# Tuning a nanobody against a Ruminococcus DUF7716 protein

The target is a DUF7716 domain-containing protein from Ruminococcus: MLKDRILTFEELIKELLSVYNDDGEIVDDGWTVYYKDVKKIKKTTECCISDSIIVTDDDEEVYPSFAVQNDMDSYVTDEIIVDVITEYLMEKSKPTVNQLIDAINYYLENDCFIYVEADDNAYKKPQIVIEKEITDKRVLMKIRKAFSLEIPLGEFVEQTRNIPYIIDVKLTLPEAKRIVKNNELKDYVTVKF

The starting nanobody, numbered sequentially along its chain: QVQLQESGGGLVQAGGSLRLSCAASGTSIILYWMGWYRQAPGKERELVAGINPVNITNYADSVKSRFTISRDNAKNTVYLQMNSLKPEDTAVYYCAAVSVDDSDRLYWGQGTQVTVSS

Folding the sequences together gives this model.
């Protein structure tokens, strides 16, 4: 992501859409969107992309200098804005920029994704799969904890002897991939369609 | 603004394969939903496959697992790989595009004929 320049949210959305890879991901991370505090974000709302916010040991938020210089005192993280866009596009095949901005505003207000009625040819939901038998019970405990599974550990160990095993959780694609990355589970868990 | 030109149609035996191409000009398709429609004689035009700007795809039930839509933004081109073709796939195939800026404007190509013989 090219940082430290003034964009409108319209320009931002279009740039984000242009950098998805063939797997439907934006792999570039460690950035944050900054903007002037407004009740509702609009296509014309000015913003910038800069380094992620720094939180000190005293819970102070330290904004990047470019954001400070431009009076940008609100932010949305790369994780949140990408999750909102990606989840919306899983359900709606032909979105507009305004619809994506509305979805962002909804998430910022409600801390949940906006409801979208899926198209008639709705996409399949992503699957979270263990493709190979895992004999190390410590790895299985790690998976159970990472995905917050309610299944008893003994039952989980028994069930995962049957490969492939589908982890049945209600997660978005970005959420599932983040859990795999953050818990170092890429050798054990595959997120696929 | 965007202009679409299909190619790759023709006559093929049942069970055969074809690859359709849709070359776009006038603007980049990177921010477009792209789709393939088909229209058989006496039938309504129907969506066959779509691909959005982030490469999420959808398919009509009648072509799932046999057809694959893909895009190459560097070449400004969309493809439809059609495998295991059946006589009922016989139709004129149209490329279509919708911008994220204006969902009311649907751009169409001229169409390419696909004929699948028994």
């Amino acid at each position: 992501m090219l940082k430290d320049r003034i964009l409108t949210f319209e320009e931002l959305i279009k740039e984000l859409l242009s950098v998805y890879n063939d797997d439907g991901e934006i792999v570039d991370d460690g950035w944050t969107v900054y903007y002037k505090d407004v009740k509702k974000i609009k296509k014309t709302t000015e913003c910038c992309i800069s380094d992620s916010i720094i939180v000190t040991d005293d819970d102070e938020e330290v904004y990047p200098s470019f954001a400070v210089q431009n009076d940008m005192d609100s932010y949305v993280t790369d994780e949140i804005i990408v999750d909102v866009i990606t989840e919306y596009l899983m359900e709606k095949s032909k979105p507009t920029v305004n619809q994506l901005i509305d979805a962002i505003n909804y998430y910022l207000e409600n801390d949940c994704f906006i409801y979208v009625e899926a198209d008639d040819n709705a996409y399949k939901k992503p699957q979270i799969v263990i493709e190979k038998e895992i004999t190390d019970k410590r790895v299985l405990m790690k998976i159970r904890k990472a995905f917050s599974l309610e299944i008893p550990l003994g039952e989980f160990v028994e069930q995962t002897r049957n490969i492939p095993y589908i982890i049945d959780v209600k997660l978005t694609l970005p959420e599932a991939k983040r859990i795999v990355k953050n818990n170092e589970l890429k050798d054990y868990v595959t997120v696929k369609f | 603004q965007v202009q679409l030109q299909e190619s790759g149609g023709g006559l093929v035996q049942a069970g055969g394969s074809l690859r359709l191409s849709c070359a776009a000009s006038g603007t980049s398709i990177i921010l477009y939903w792209m789709g393939w429609y088909r229209q058989a004689p006496g039938k309504e035009r129907e969506l066959v496959a779509g691909i959005n700007p982030v490469n999420i795809t959808n398919y009509a039930d009648s072509v799932k697992s046999r057809f694959t839509i893909s895009r190459d933004n560097a070449k400004n081109t969309v493809y439809l790989q059609m495998n295991s073709l059946k006589p009922e796939d016989t139709a004129v195939y149209y490329c279509a595009a919708v911008s994220v800026d204006d969902s009311d404007r649907l751009y169409w190509g001229q169409g390419t004929q696909v004929t699948v013989s028994s």

All structures here are computed, and every effect comes from comparing predicted interfaces, not from measurement.

1. How would V to S at position 98 and R to E at position 105, both in the nanobody's CDR3, change the interaction with the target? They likely wouldn't change it. Serine only grazes the target's K94, where valine packs, and position 105 makes no steady contact either way. Gains elsewhere, including a salt bridge from binder D102 to target K43, may offset lost packing on target Y123. The starting design remains the current lead.

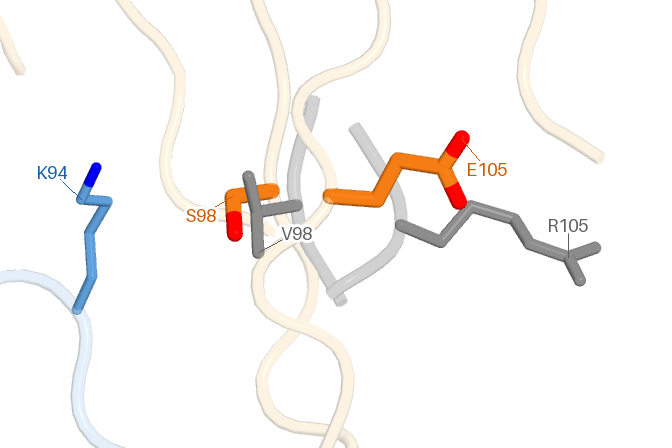
V to S at 98 and R to E at 105, with target K94; close-ups show old side chains gray, new ones orange and target residues blue. Throughout, dashed lines are the polar contacts of just the one model drawn; the text counts only contacts that most of the models share.

2. Is the effect on affinity of N to Y at position 55, in CDR2, positive, negative or null? Strongly positive, the prediction says. Asparagine hydrogen-bonds to the backbone of target N21 and packs on D22. Tyrosine gives up the bond but lies against both residues, while binder I56 picks up target F193. A broad ring probably covers this loop better. This becomes the current lead.

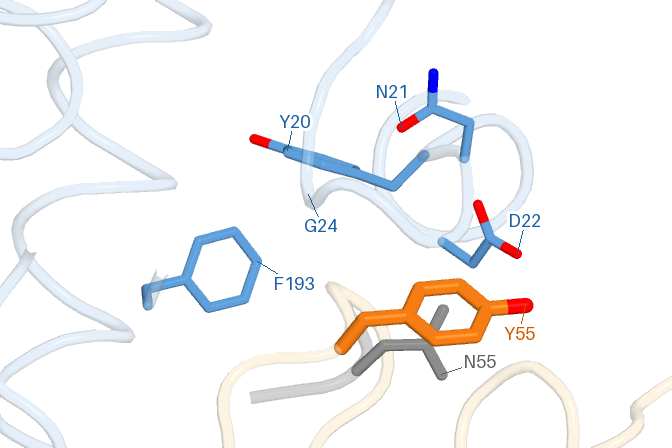
N to Y at 55, near target N21, D22 and F193.

3. In which direction do Y to L at position 55 and V to S at position 100 shift affinity? Downward; it likely drops sharply. Leucine trades the target's N21 and D22 for D23, G24 and F193. In CDR3, serine keeps the backbone hydrogen bond to target V97 but loses valine's packing there. Either change could be responsible.

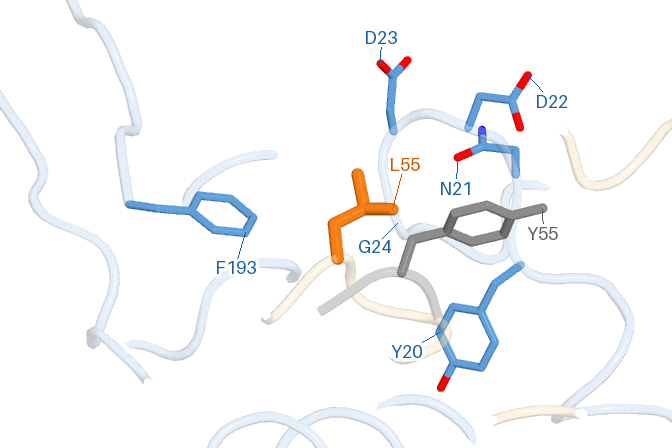
Y to L at 55, with target N21, D22, D23, G24 and F193.

4. Relative to the current lead, would V to T at position 54 and S to V at position 103 be expected to raise or lower binding? Lower it greatly, most likely. The complex can no longer be modelled with confidence. Binder V54 packs on target Y20 and L89, so threonine may bring a hydroxyl into a greasy spot. S103 only skims target K94 and T96, but its mutation could also contribute.

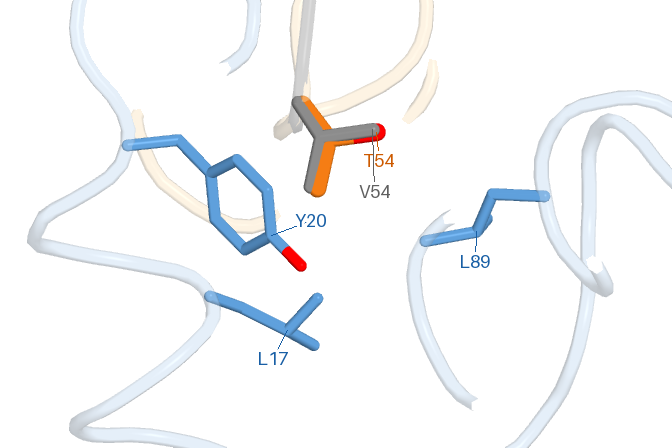
V to T at 54, overlaid on the earlier pose with target L17, Y20 and L89.

5. What would Y to S at position 55 and D to N at position 101 do to the interaction? They are predicted to weaken it severely, leaving no reliable pose. Serine lacks the ring that covers target N21 and D22, and neutral asparagine cannot keep aspartate's salt bridge to target K14. The two effects cannot be separated here.

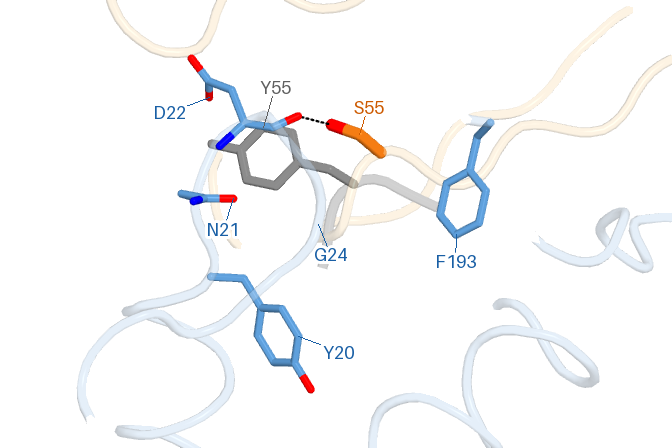
Y to S at 55, with target Y20, N21 and D22.

6. Is D to K at position 101, on its own, positive, negative or null for affinity? Very negative in the prediction, with no trustworthy placement of the nanobody. D101 sits near the target's like-charged E10 while pairing with K14. Lysine might suit E10, but it would repel K14, which suggests that the existing salt bridge matters more.

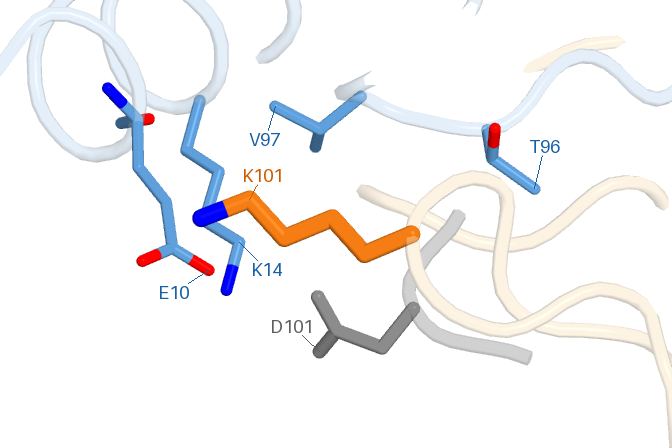
D to K at 101, overlaid on the earlier pose with target E10 and K14.

7. Which way do I to Y at position 56 and N to Y at position 58 move affinity? Downward; it likely falls. Y56 keeps the target's M90 and F193 and reaches T86, Y123 and L173, but loses L89. Y58 keeps target N121 and lets go of Y123. The contacts don't explain the decline, though they show that touching more residues need not help.

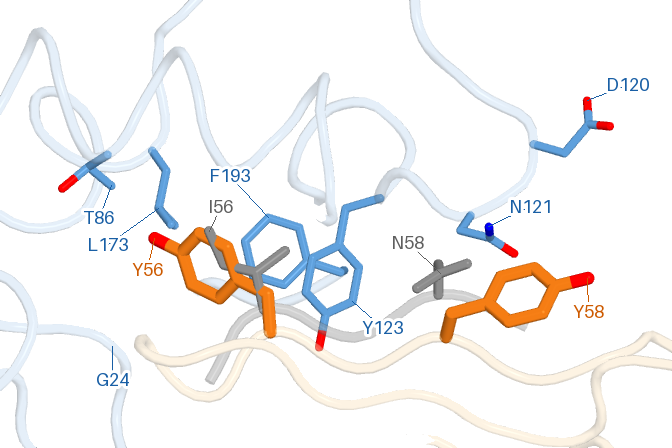
Tyrosines at 56 and 58, among target T86, N121, Y123, L173 and F193.

8. Should W to F at position 33, in CDR1, raise or lower binding? Lower it, most likely. Both rings rest on target S93 and K94, so the partners are unchanged. Tryptophan's larger face may simply cover them more fully.

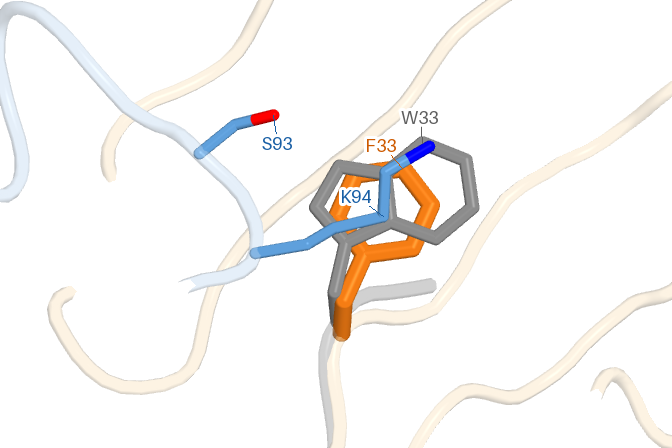
W to F at 33, beside target S93 and K94.

9. How would V to K at position 54 alter the interaction? It is expected to weaken it drastically, and no dependable pose emerges. Valine nestles against target Y20 and L89, where a long, charged side chain would probably be costly to bury.

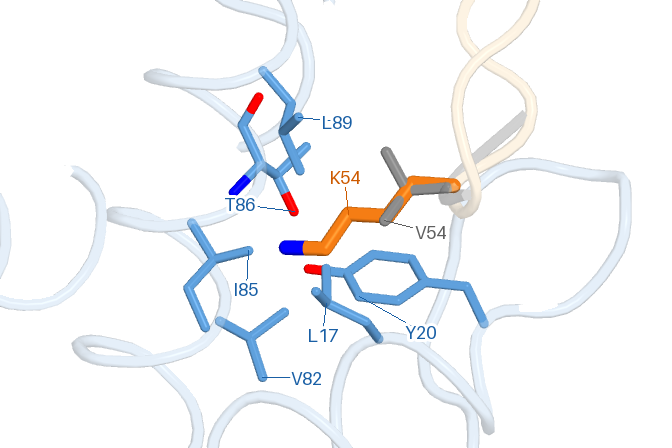
V to K at 54, overlaid on the earlier pose with target L17, Y20, T86 and L89.

10. Is the combined effect of V to L at position 54 and N to K at position 58 positive, negative or null? Negative, as modelled. Leucine keeps target Y20 and L89 and adds T86. Lysine stays on target Y123 and swaps packing on N121 for a salt bridge with D119, while binder K64 meets target K124. These contacts look favorable and leave the drop unexplained.

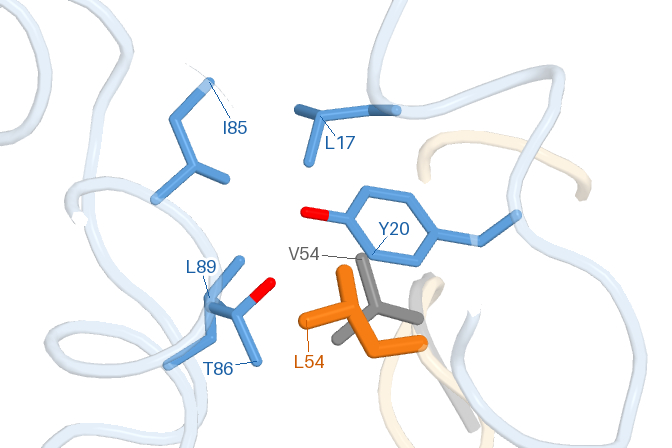
V to L at 54, with target Y20, T86 and L89.

11. Where do W to Q at position 33 and V to F at position 54 take affinity? Downward; it likely falls steeply, and the pose becomes uncertain. Glutamine removes the ring lying on target S93 and K94, and phenylalanine may be too bulky beside Y20 and L89. Either could do the damage.

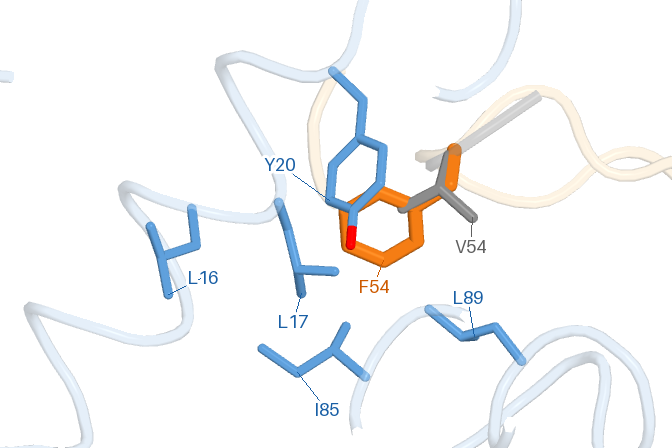
V to F at 54, overlaid on the earlier pose with target L17, Y20 and L89.

12. Would T to Q at position 57 and N to E at position 58 be expected to raise or lower binding? Raise it, most likely. Position 57 goes from brushing target Y123, K124 and F193 to no steady contact. Position 58 leaves target N121 and Y123 to hydrogen-bond with S93. That bond between carboxylate and serine is a plausible cause, although neither mutation is tested alone. Both carry forward in the new current lead.

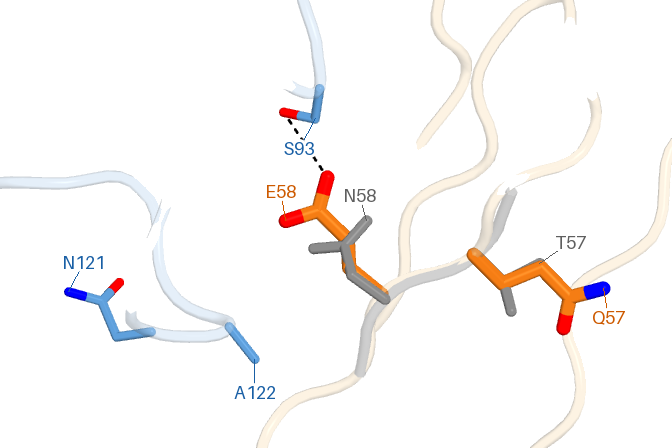
T to Q at 57 and N to E at 58, with the old binder overlaid on the new pose near target S93, N121 and A122.

13. How would I to L at position 30, in CDR1, and V to I at position 98 affect the interaction? They are predicted to weaken it. Position 30 still packs on target S18, and position 98 on K94. The contacts offer no explanation, though small differences in shape may matter.

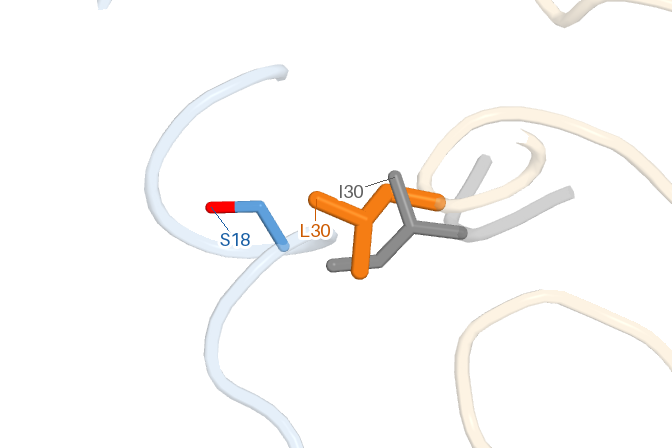
I to L at 30, beside target S18.

14. Are P to I at position 53 and V to I at position 54 positive, negative or null for affinity? Positive, by the prediction. Proline hardly reaches target L17 and Y20, whereas I53 packs on L17. I54 keeps target Y20 and L89 and adds T86. Binder N52 and V100 also gain packing on target S93 and T96, respectively. The pair probably fills this hydrophobic patch more snugly, and this design becomes the current lead.

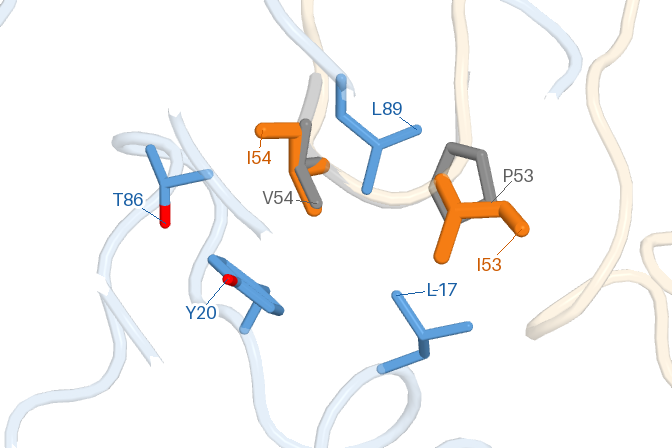
Isoleucines at 53 and 54, with the old binder overlaid on the new pose by target L17, Y20, T86 and L89.

15. In which direction does N to S at position 52 shift affinity? Neither; it is likely unchanged. Asparagine hydrogen-bonds to the backbone of target L89 and packs on S93, while the shorter serine only brushes them. Binder I56 gains packing on L89, which may compensate. The current lead keeps N52.

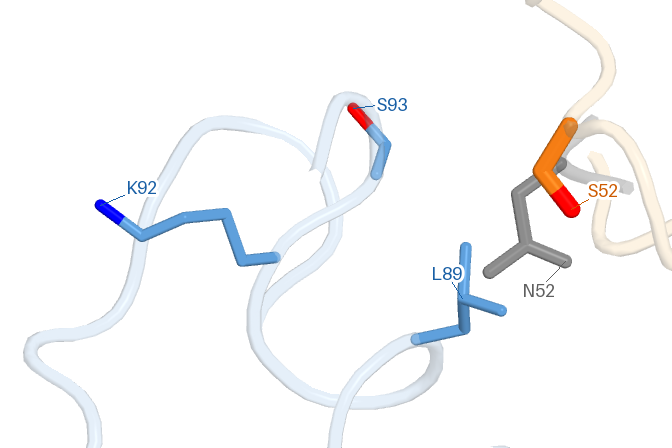
N to S at 52, near target L89, K92 and S93.

The best design overall is design 14, which carries I53, I54, Y55, Q57 and E58, all in CDR2. Its interface is modelled confidently, and it is predicted to bind far better than the start. Its sequence is: QVQLQESGGGLVQAGGSLRLSCAASGTSIILYWMGWYRQAPGKERELVAGINIIYIQEYADSVKSRFTISRDNAKNTVYLQMNSLKPEDTAVYYCAAVSVDDSDRLYWGQGTQVTVSS

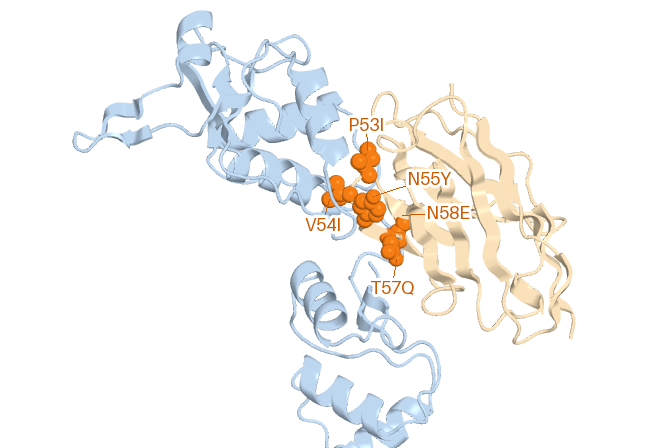
The final complex, with the target pale blue, the binder pale orange and side chains that differ from the start as orange spheres.

So what does this target want? The predictions favor medium-sized hydrophobic side chains in CDR2: I53 on target L17, I54 against Y20, T86 and L89, and I56 on M90 and F193. They favor broad rings at binder positions 55 and 33, with tyrosine over target N21 and D22 and tryptophan over S93 and K94. Polar support comes from binder D101 pairing with target K14 and E58 bonding to S93, while position 52 also accepts serine. Binder I30, L31, V98 and V100 complete the packing, with V100 also bonded backbone to backbone with target V97.

The predictions argue most clearly against lysine at 54 or 101 and a smaller ring at 33. Threonine, leucine or phenylalanine at 54, leucine or serine at 55, and tyrosine or lysine at 58 also look unfavorable, although each appears only alongside another mutation.